# Tuning a minibinder against a sensor histidine kinase

The surface this binder covers is mostly helical, with aspartates and an exposed leucine along one stretch, and glutamine, serine and arginines along another. It belongs to a sensor histidine kinase from Actinomycetes, and the sequence may represent just one domain.

Target: LRAPADALEPWPPERFEIAVDDLLDAHRSLGGTVELTRSGTPVTLSGEQANALQRALQEALSNARRHAPGAPVTATLAWHDDRVQLSVRNPLASARPAGAPGGGYGLIGMRERFESLPRGGSATVQDADGWFTLRAEAGLR

The starting design is a 70-residue minibinder that meets this surface with its first and third helices.

Starting binder: MSREERLLLAIFVALIDDFIEEAPDARDLTFIGRRLLEYWLEAGDERGKDSYAIYQRIREEFRAERRRRR

This is the structural model for those sequences.
């Protein structure tokens, strides 16, 4: 993969929203189902914040395609005064394909990525009550 | 970039991420990209109907290619 020349530039909200839409469209193009709910007023993100959120959404969607093919994904992107939060959820498959590789290691580095952001952050992944849930947030102030 | 070009790039990146656990190298990226472009162009107006089949075919062909190299 090629490192983008503008990885450290701030991302205006329009650029970030386009990047999010492109991820949803790609997921749908690969046979996935996803609905995103947005709330609050988007603001400019640092490049690091935007990249972390984009990557988290991308990895959650990829996890759904690999481990719960066909499952409907629901996502939320909530903008608050002091943070922006991403949630991505899908139902868990009742059976996994034989020989499926361990799928969790790409998500392990996510917590550290968010905690290292300039205004802090966090990320968690949970498998509970028949649902996979990713929650990530980036501090804004 | 046009909307279609952005979408194709986003699909390529998603495919690479779907294979992240197989540790793709530069040859693997070229293989995936070439097959994606070939099938995308072949599908033409049917891209929305054929997208999952394209994805599954690329997955199968990539895994077969990796097995040949081992």
């Amino acid at each position: 993969l090629r490192a983008p020349a503008d990885a450290l530039e701030p991302w205006p909200p329009e650029r970030f929203e386009i990047a999010v839409d492109d991820l949803l469209d790609a997921h749908r193009s690969l046979g996935g189902t996803v609905e995103l709910t947005r709330s609050g007023t988007p603001v400019t993100l640092s490049g690091e914040q935007a990249n972390a959120l984009q990557r988290a959404l991308q990895e959650a969607l990829s996890n759904a395609r690999r481990h719960a093919p066909g499952a409907p994904v629901t996502a939320t992107l909530a903008w608050h005064d002091d943070r922006v939060q991403l949630s991505v959820r899908n139902p868990l498959a009742s059976a996994r394909p034989a020989g499926a590789p361990g799928g969790g290691y790409g998500l392990i580095g996510m917590r550290e990525r968010f905690e290292s952001l300039p205004r802090g952050g966090s990320a968690t992944v949970q498998d509970a009550d028949g649902w996979f849930t990713l929650r990530a947030e980036a501090g804004l102030r | 970039m046009s909307r279609e070009e952005r979408l194709l790039l986003a699909i390529f990146v998603a495919l690479i991420d779907d294979f992240i656990e197989e540790a793709p190298d530069a040859r693997d990226l070229t293989f995936i990209g070439r097959r994606l472009l070939e099938y995308w162009l072949e599908a033409g107006d049917e891209r929305g109907k054929d997208s999952y089949a394209i994805y599954q075919r690329i997955r199968e062909e990539f895994r077969a290619e990796r097995r040949r190299r081992r």

Every structure and outcome here reflects a prediction model's view of the interface, and none is a lab measurement. Each step makes substitutions in the template, meaning the best design so far, and only an improvement is carried forward.

## Step 1: A14Q/E21Q

In the binder's first helix, A14 grazes target L30 and R65, while E21 forms a salt bridge with target R66 and a hydrogen bond to the G103 backbone. After A14Q/E21Q, the predicted affinity is far lower.

The variant cannot be placed reliably on the target. Glutamine may crowd position 14, and it removes the charge at 21, but the two effects cannot be separated.

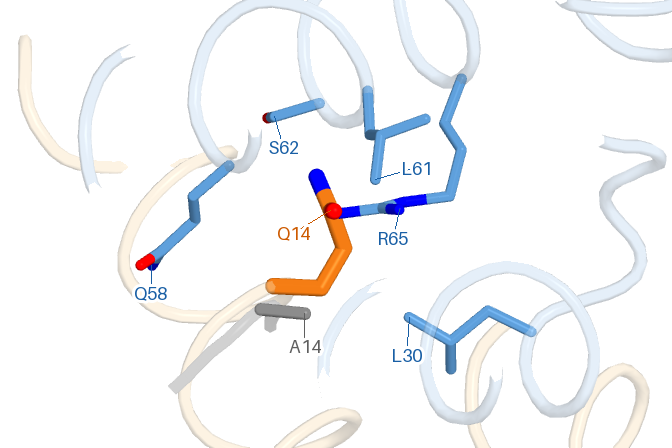
A14Q laid onto the template's pose near target L30, Q58 and R65, with the old side chain gray, the new one orange and target residues blue. Throughout, dashed lines are the polar contacts of just the one model drawn; the text goes by what most predictions agree on, which may be fewer bonds.

## Step 2: I11V

Binder I11, in helix 1, rests against target A26, S29 and L30. With I11V, the design is likely a poorer binder than the template.

Its position on the target becomes uncertain. Valine is one carbon shorter, so it probably fills this largely nonpolar patch less well.

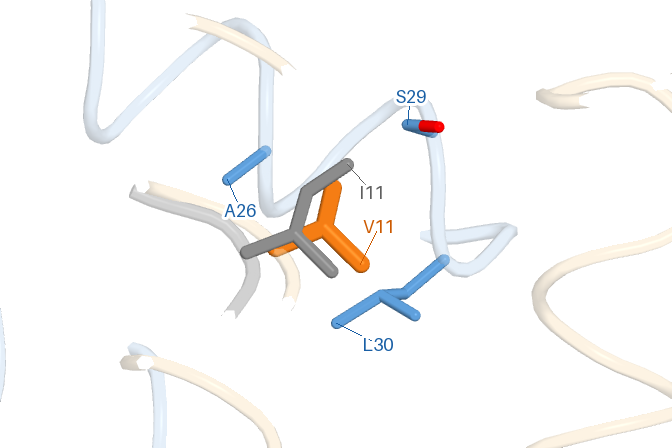
I11V beside target A26, S29 and L30.

## Step 3: L7R/D18T

Binder L7 lies against target D25. Further along helix 1, D18 hydrogen-bonds to target S62 and pairs with R65. Assuming the binder acquires L7R/D18T, the complex is expected to be much less stable.

No dependable binding mode emerges. Threonine cannot replace the salt bridge and suits helices poorly, though arginine at 7 could also be responsible.

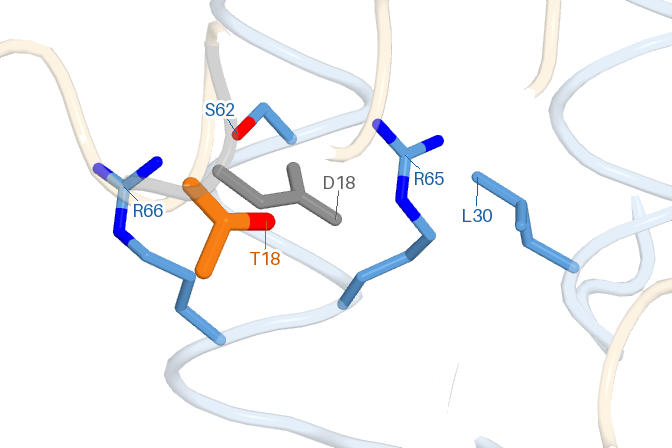
D18T overlaid on the template's pose, with target S62, R65 and R66.

## Step 4: R6M

Near the start of helix 1, binder R6 contacts target I18 and D22 and forms a salt bridge with the latter. After R6M, the computed affinity drops sharply.

The model no longer settles on a pose. Methionine keeps a long, flexible side chain but has no charge, which suggests that the pairing with target D22 is what matters.

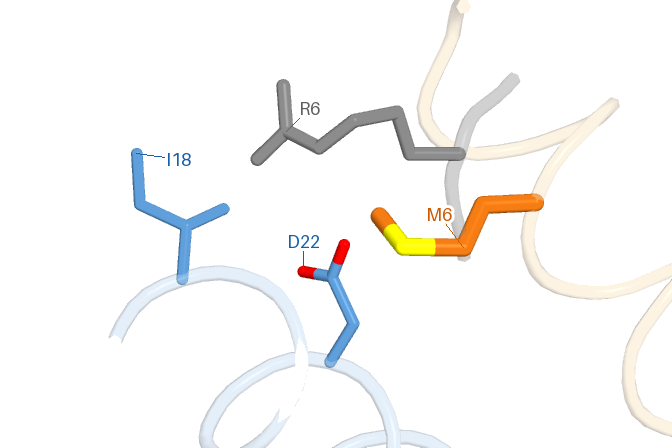
R6M next to target I18 and D22.

## Step 5: V13D

Binder V13, in helix 1, only brushes target Q58. V13D likely makes a better binder than the template.

The aspartate contacts target R2 and forms a salt bridge with it. The gain plausibly comes from trading a little-used hydrophobic side chain for a complementary charge. V13D joins the template.

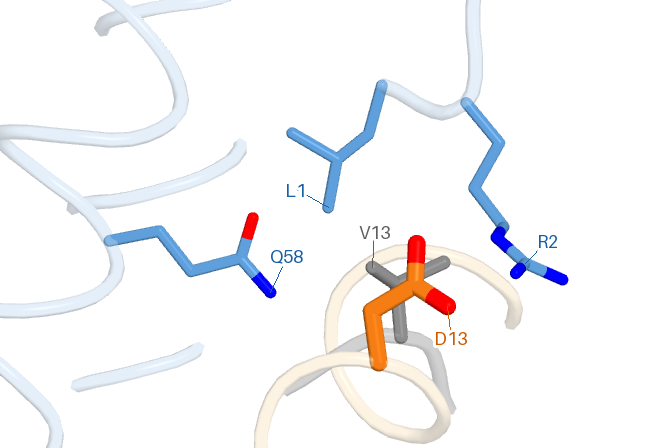
V13D with target L1, R2 and Q58.

## Step 6: L7Y/Y52L

Binder L7 sits against target D25, and Y52, in helix 3, covers target L30 and G31. With L7Y/Y52L in place, the complex is predicted to be far less stable.

There is no trustworthy pose to inspect. Tyrosine may be too bulky at 7, or leucine may fit poorly at 52, and the pair does not tell us which.

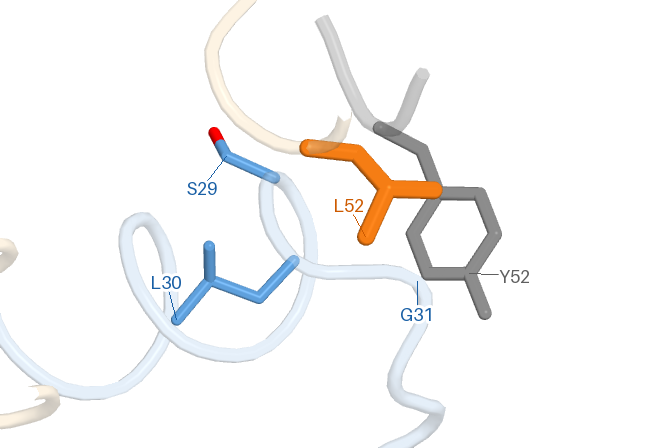
Y52L beside target S29, L30 and G31.

## Step 7: I20A/E21D

Both binder residues face target R66: I20 touches it lightly, and E21 makes a salt bridge. After I20A/E21D, the predicted affinity is lower.

A20 has no consistent partner, while D21 keeps the salt bridge. A shorter acid that is less comfortable in a helix could be the cost, but the contacts do not settle it.

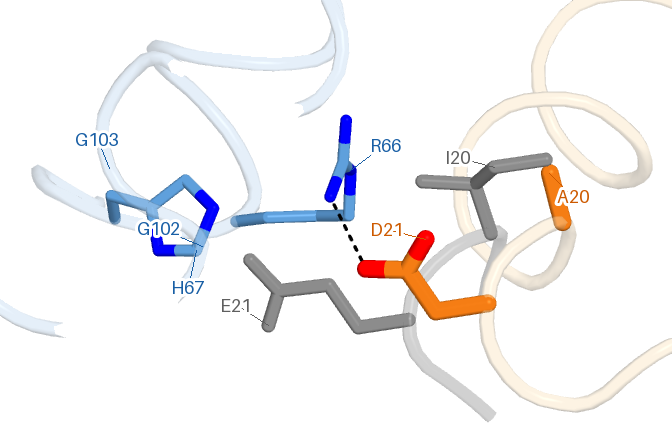
I20A/E21D near target R66, H67 and G103.

## Step 8: A14V/R59Y

Binder A14 sits just within reach of target L30, Q58 and R65. R59, in helix 3, makes no lasting contact with the target. A14V/R59Y likely gives a much poorer binder than the template.

The docking becomes unreliable. As in step 1, extra bulk at 14 is a suspect, although the second substitution again clouds the reading.

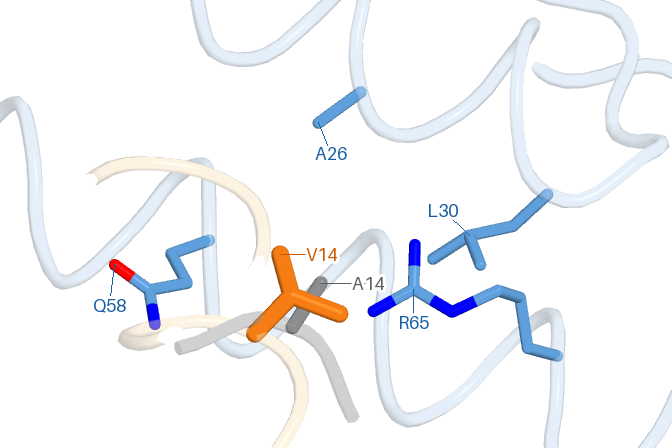
A14V among target A26, L30, Q58 and R65.

## Step 9: R3K/L15N

In binder helix 1, R3 pairs with target D25 and L15 leans on target L30. If the binder takes on R3K/L15N, the modelled complex is much less stable.

No clear placement is found. Lysine preserves the charge, whereas asparagine puts a polar amide against a leucine, so L15N is the likelier culprit on chemical grounds alone.

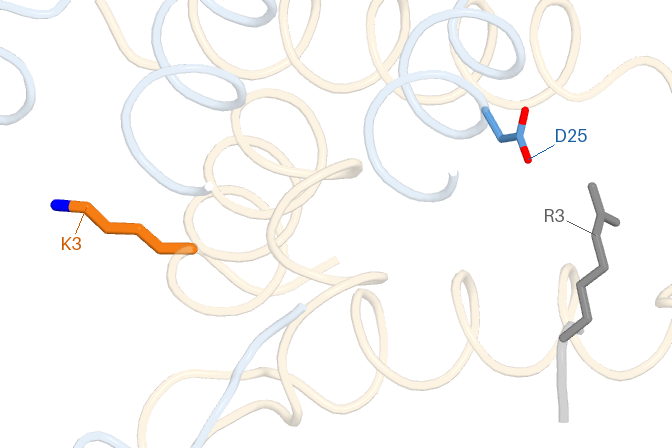
R3K superimposed on the template's pose, with target D25.

## Step 10: I11V/Y52S

In the current template, binder I11 contacts target A26 and S29, and Y52 lies over target L30 and G31. After I11V/Y52S, the expected affinity is lower.

V11 now touches target L30 instead. S52 also contacts L30, and hydrogen-bonds to the target backbone at S29 and L30. Since I11V was unfavorable alone in the starting design, it could explain the loss without serine being harmful.

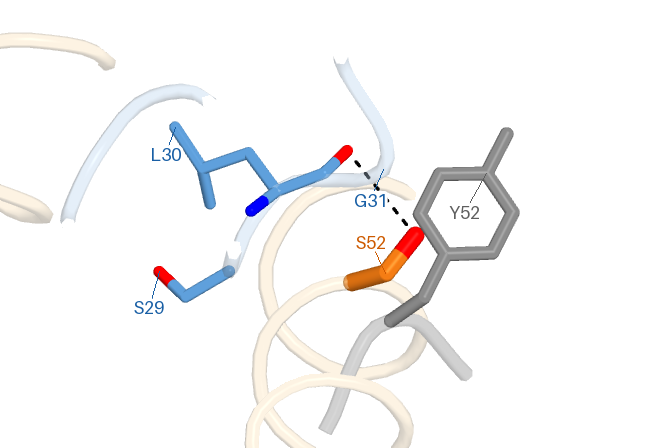
Y52S with target S29, L30 and G31.

## Step 11: D13T/D18T

Binder D13 pairs with target R2. Binder D18 hydrogen-bonds to target S62, pairs with R65 and contacts R66. D13T/D18T likely yields a far poorer binder than the template.

The model cannot dock it with confidence. Removing two carboxylates that each serve a target arginine is a plausible cause, though their shares are unknown.

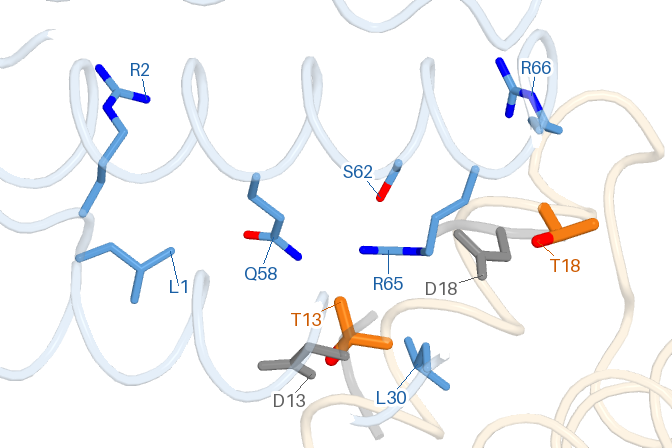
D13T/D18T with target R2, S62, R65 and R66.

## Step 12: A14L

The small binder residue A14 makes only glancing contact with target L30, Q58 and R65. Assuming it becomes leucine, the complex is predicted to be less stable.

L14 presses against target A26, H27, L30, Q58 and R65, and binder L7 gains contact with target A26. More contact need not mean a better fit: leucine may be wedging into a space that suits a methyl group.

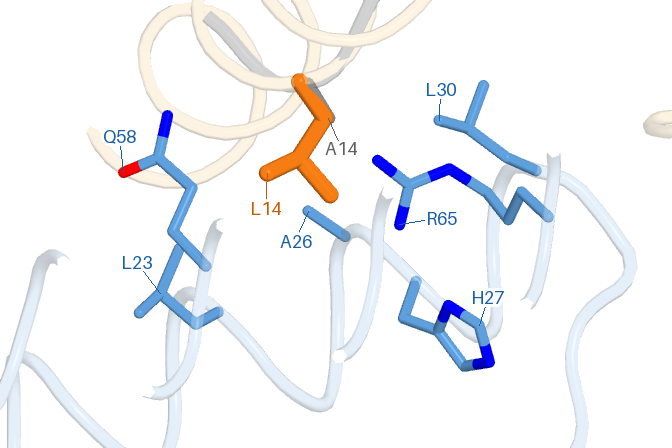
A14L surrounded by target A26, H27, L30, Q58 and R65.

## Step 13: I11L/L15V

Binder I11 meets target A26 and S29, and L15, a turn further along, meets target L30. After I11L/L15V, the predicted affinity falls a long way.

L11 keeps both partners and adds target L30, which V15 also still touches. These contacts do not explain the loss, though side-chain shape may matter more here than hydrophobicity alone.

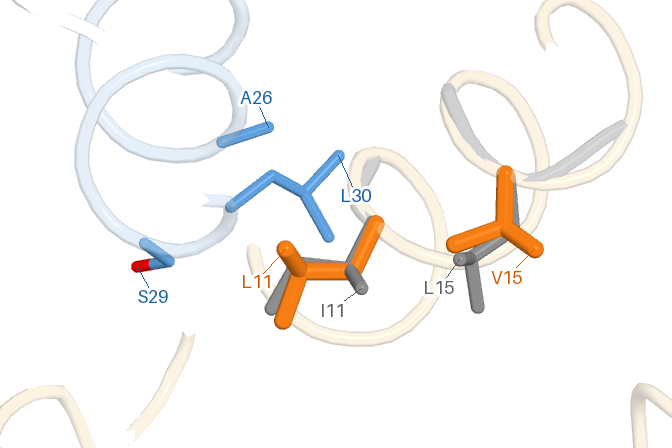
I11L/L15V against target A26, S29 and L30.

## Step 14: D17A/I20A

Binder D17, in helix 1, forms a salt bridge with target R55, a hydrogen bond with Q58 and a backbone hydrogen bond with S62. Binder I20 skims target R66. With D17A/I20A, the design is likely a better binder than the template.

A17 gives up the salt bridge and the bond to target Q58, but still rests on Q58 and keeps the backbone bond to S62. A20 grazes target Y105. Alanine favors helices and avoids the cost of stripping water from a charge, which may outweigh the lost interactions. Neither substitution is tested alone, and both join the template.

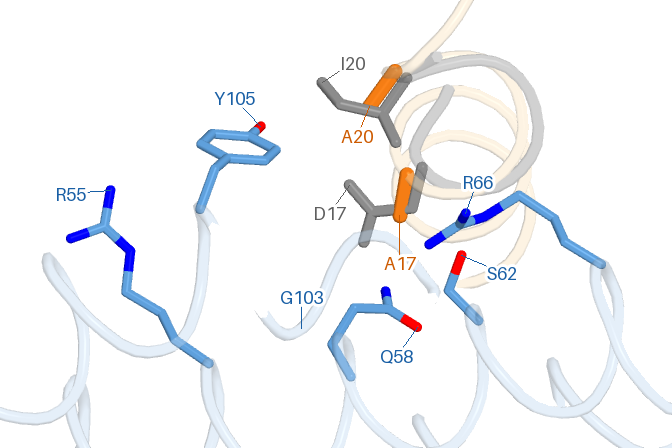
D17A/I20A near target R55, Q58, S62, R66 and Y105.

## Step 15: R3Y/A14T

In this template, binder R3 only just reaches target D25, and A14 makes a backbone hydrogen bond with target R65. Should the binder acquire R3Y/A14T, the complex is expected to be far less stable.

Its placement is too uncertain to read contacts from. Branched threonine could crowd position 14, and tyrosine removes a positive charge near target D25.

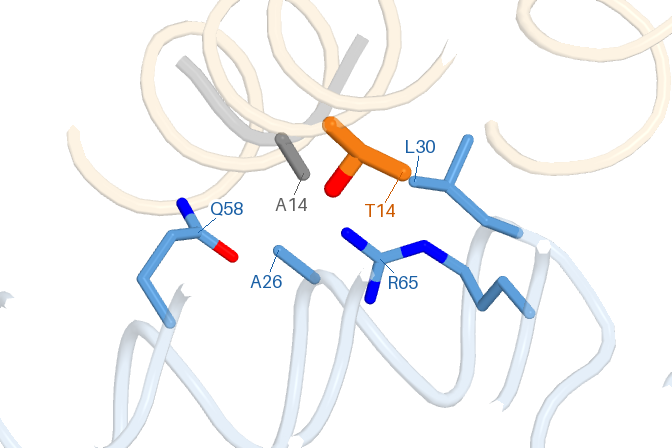
A14T laid over the template's pose, with target A26, L30, Q58 and R65.

## Step 16: L15V/Y55E

Binder L15 and Y55, from helices 1 and 3, both rest on target L30. After L15V/Y55E, the computed affinity is much lower.

No convincing pose remains. Shortening one side chain and putting a charge on the other probably strips nonpolar cover from the target leucine.

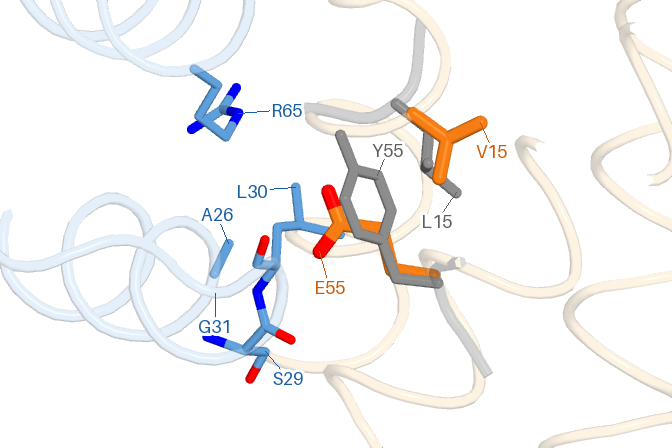
L15V/Y55E mapped onto the template's pose, near target S29, L30 and R65.

## Step 17: A14Y

Binder A14 lies close enough to target R65 for a backbone hydrogen bond. A14Y likely makes a far poorer binder than the template.

The model finds no secure way to seat it. With leucine also unfavorable on its own, the simplest inference is that large side chains here obstruct the close approach of helix 1.

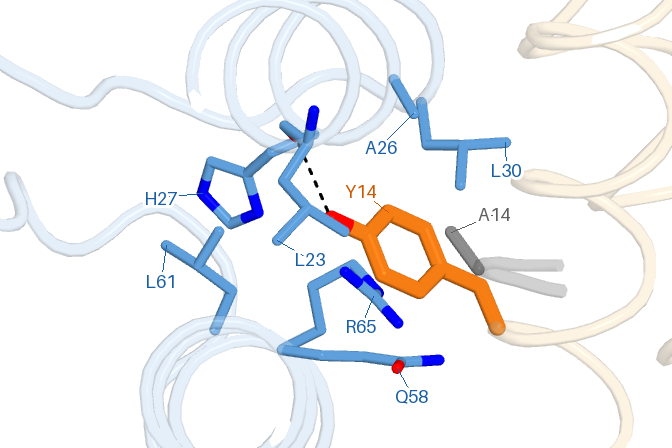
A14Y amid target A26, H27, L30, Q58 and R65.

## Step 18: G48E/Y52A

Binder G48, in a loop, has no regular target partner. Binder Y52 lies on target L30 and shares a backbone hydrogen bond with S29. Assuming the binder acquires G48E/Y52A, the complex is predicted to be more stable.

E48 makes no persistent contact either, and A52 lightly touches target S29, L30 and G31. Binder Y55 gains contact with target S29, while binder R59 comes near the like-charged target R65. Removing the ring may let helix 3 settle differently, or glutamate may help within the binder itself. Both substitutions enter the template.

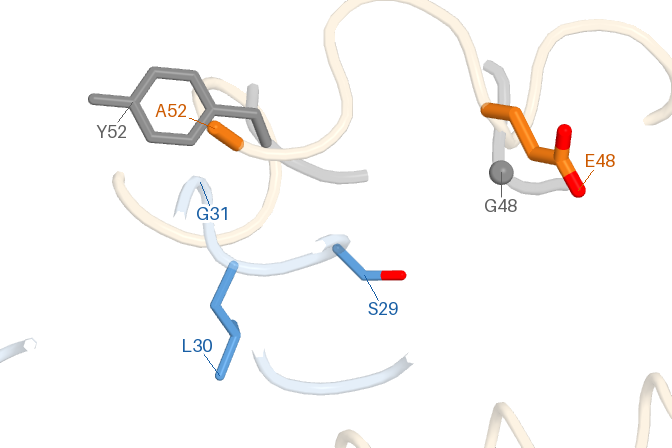
G48E/Y52A with target S29, L30 and G31.

## Step 19: R6L/A10R

Binder R6 contacts target I18 and pairs with D22, and A10 sits against that same aspartate. After R6L/A10R, the predicted affinity is far lower.

The pose is again uncertain. As in step 4, position 6 loses its charge. An arginine one turn along does not rescue it, perhaps because there is too little room at 10.

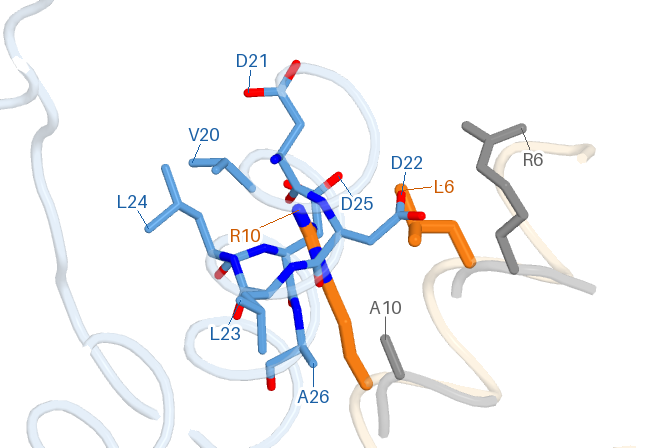
R6L/A10R placed on the template's pose, near target D21, D22 and D25.

## What the predictions favor on this target

The best design comes from step 18. It carries V13D/D17A/I20A/G48E/Y52A and is predicted to bind far better than the start, with a confidently modelled interface.

Final binder: MSREERLLLAIFDALIADFAEEAPDARDLTFIGRRLLEYWLEAGDEREKDSAAIYQRIREEFRAERRRRR

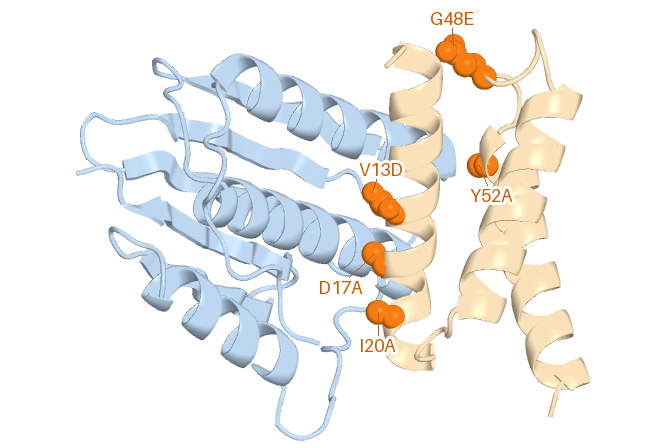
The final complex, with the target pale blue, the binder pale orange and side chains that differ from the start shown as orange spheres.

Helix 1 carries most of the interface, and the predictions favor complementary charges along it. Binder R6 against target D22 has the clearest support, and R3 pairs with nearby target D25. Binder D18 serves target S62 and R65, although it is only ever replaced alongside another residue. Aspartate at binder position 13 helps when introduced, apparently through target R2, but that salt bridge is not among the final design's contacts.

Around target A26, S29 and L30, the favored arrangement is nonpolar and particular about shape: isoleucine at binder position 11, leucine at 15 and tyrosine at 55, with binder S51 hydrogen-bonding to the target S29 backbone. Binder L7 and A10 lie against the target's aspartates, and no variant that enlarges them fares well, though each includes a second change.

Elsewhere, small side chains do well. Alanine is the preferred residue at binder position 14, where all five larger replacements appear in losing designs. Alanines at 17, 20 and 52 arrive through paired improvements, so their individual value is less certain.

The predictions argue against adding bulk at binder position 14, shortening I11, removing the charge from R6 or D18, and putting polar groups at 15 or 55. They also caution against judging a substitution by its contacts alone, since a design can gain contacts and fare worse, or give up a salt bridge and fare better.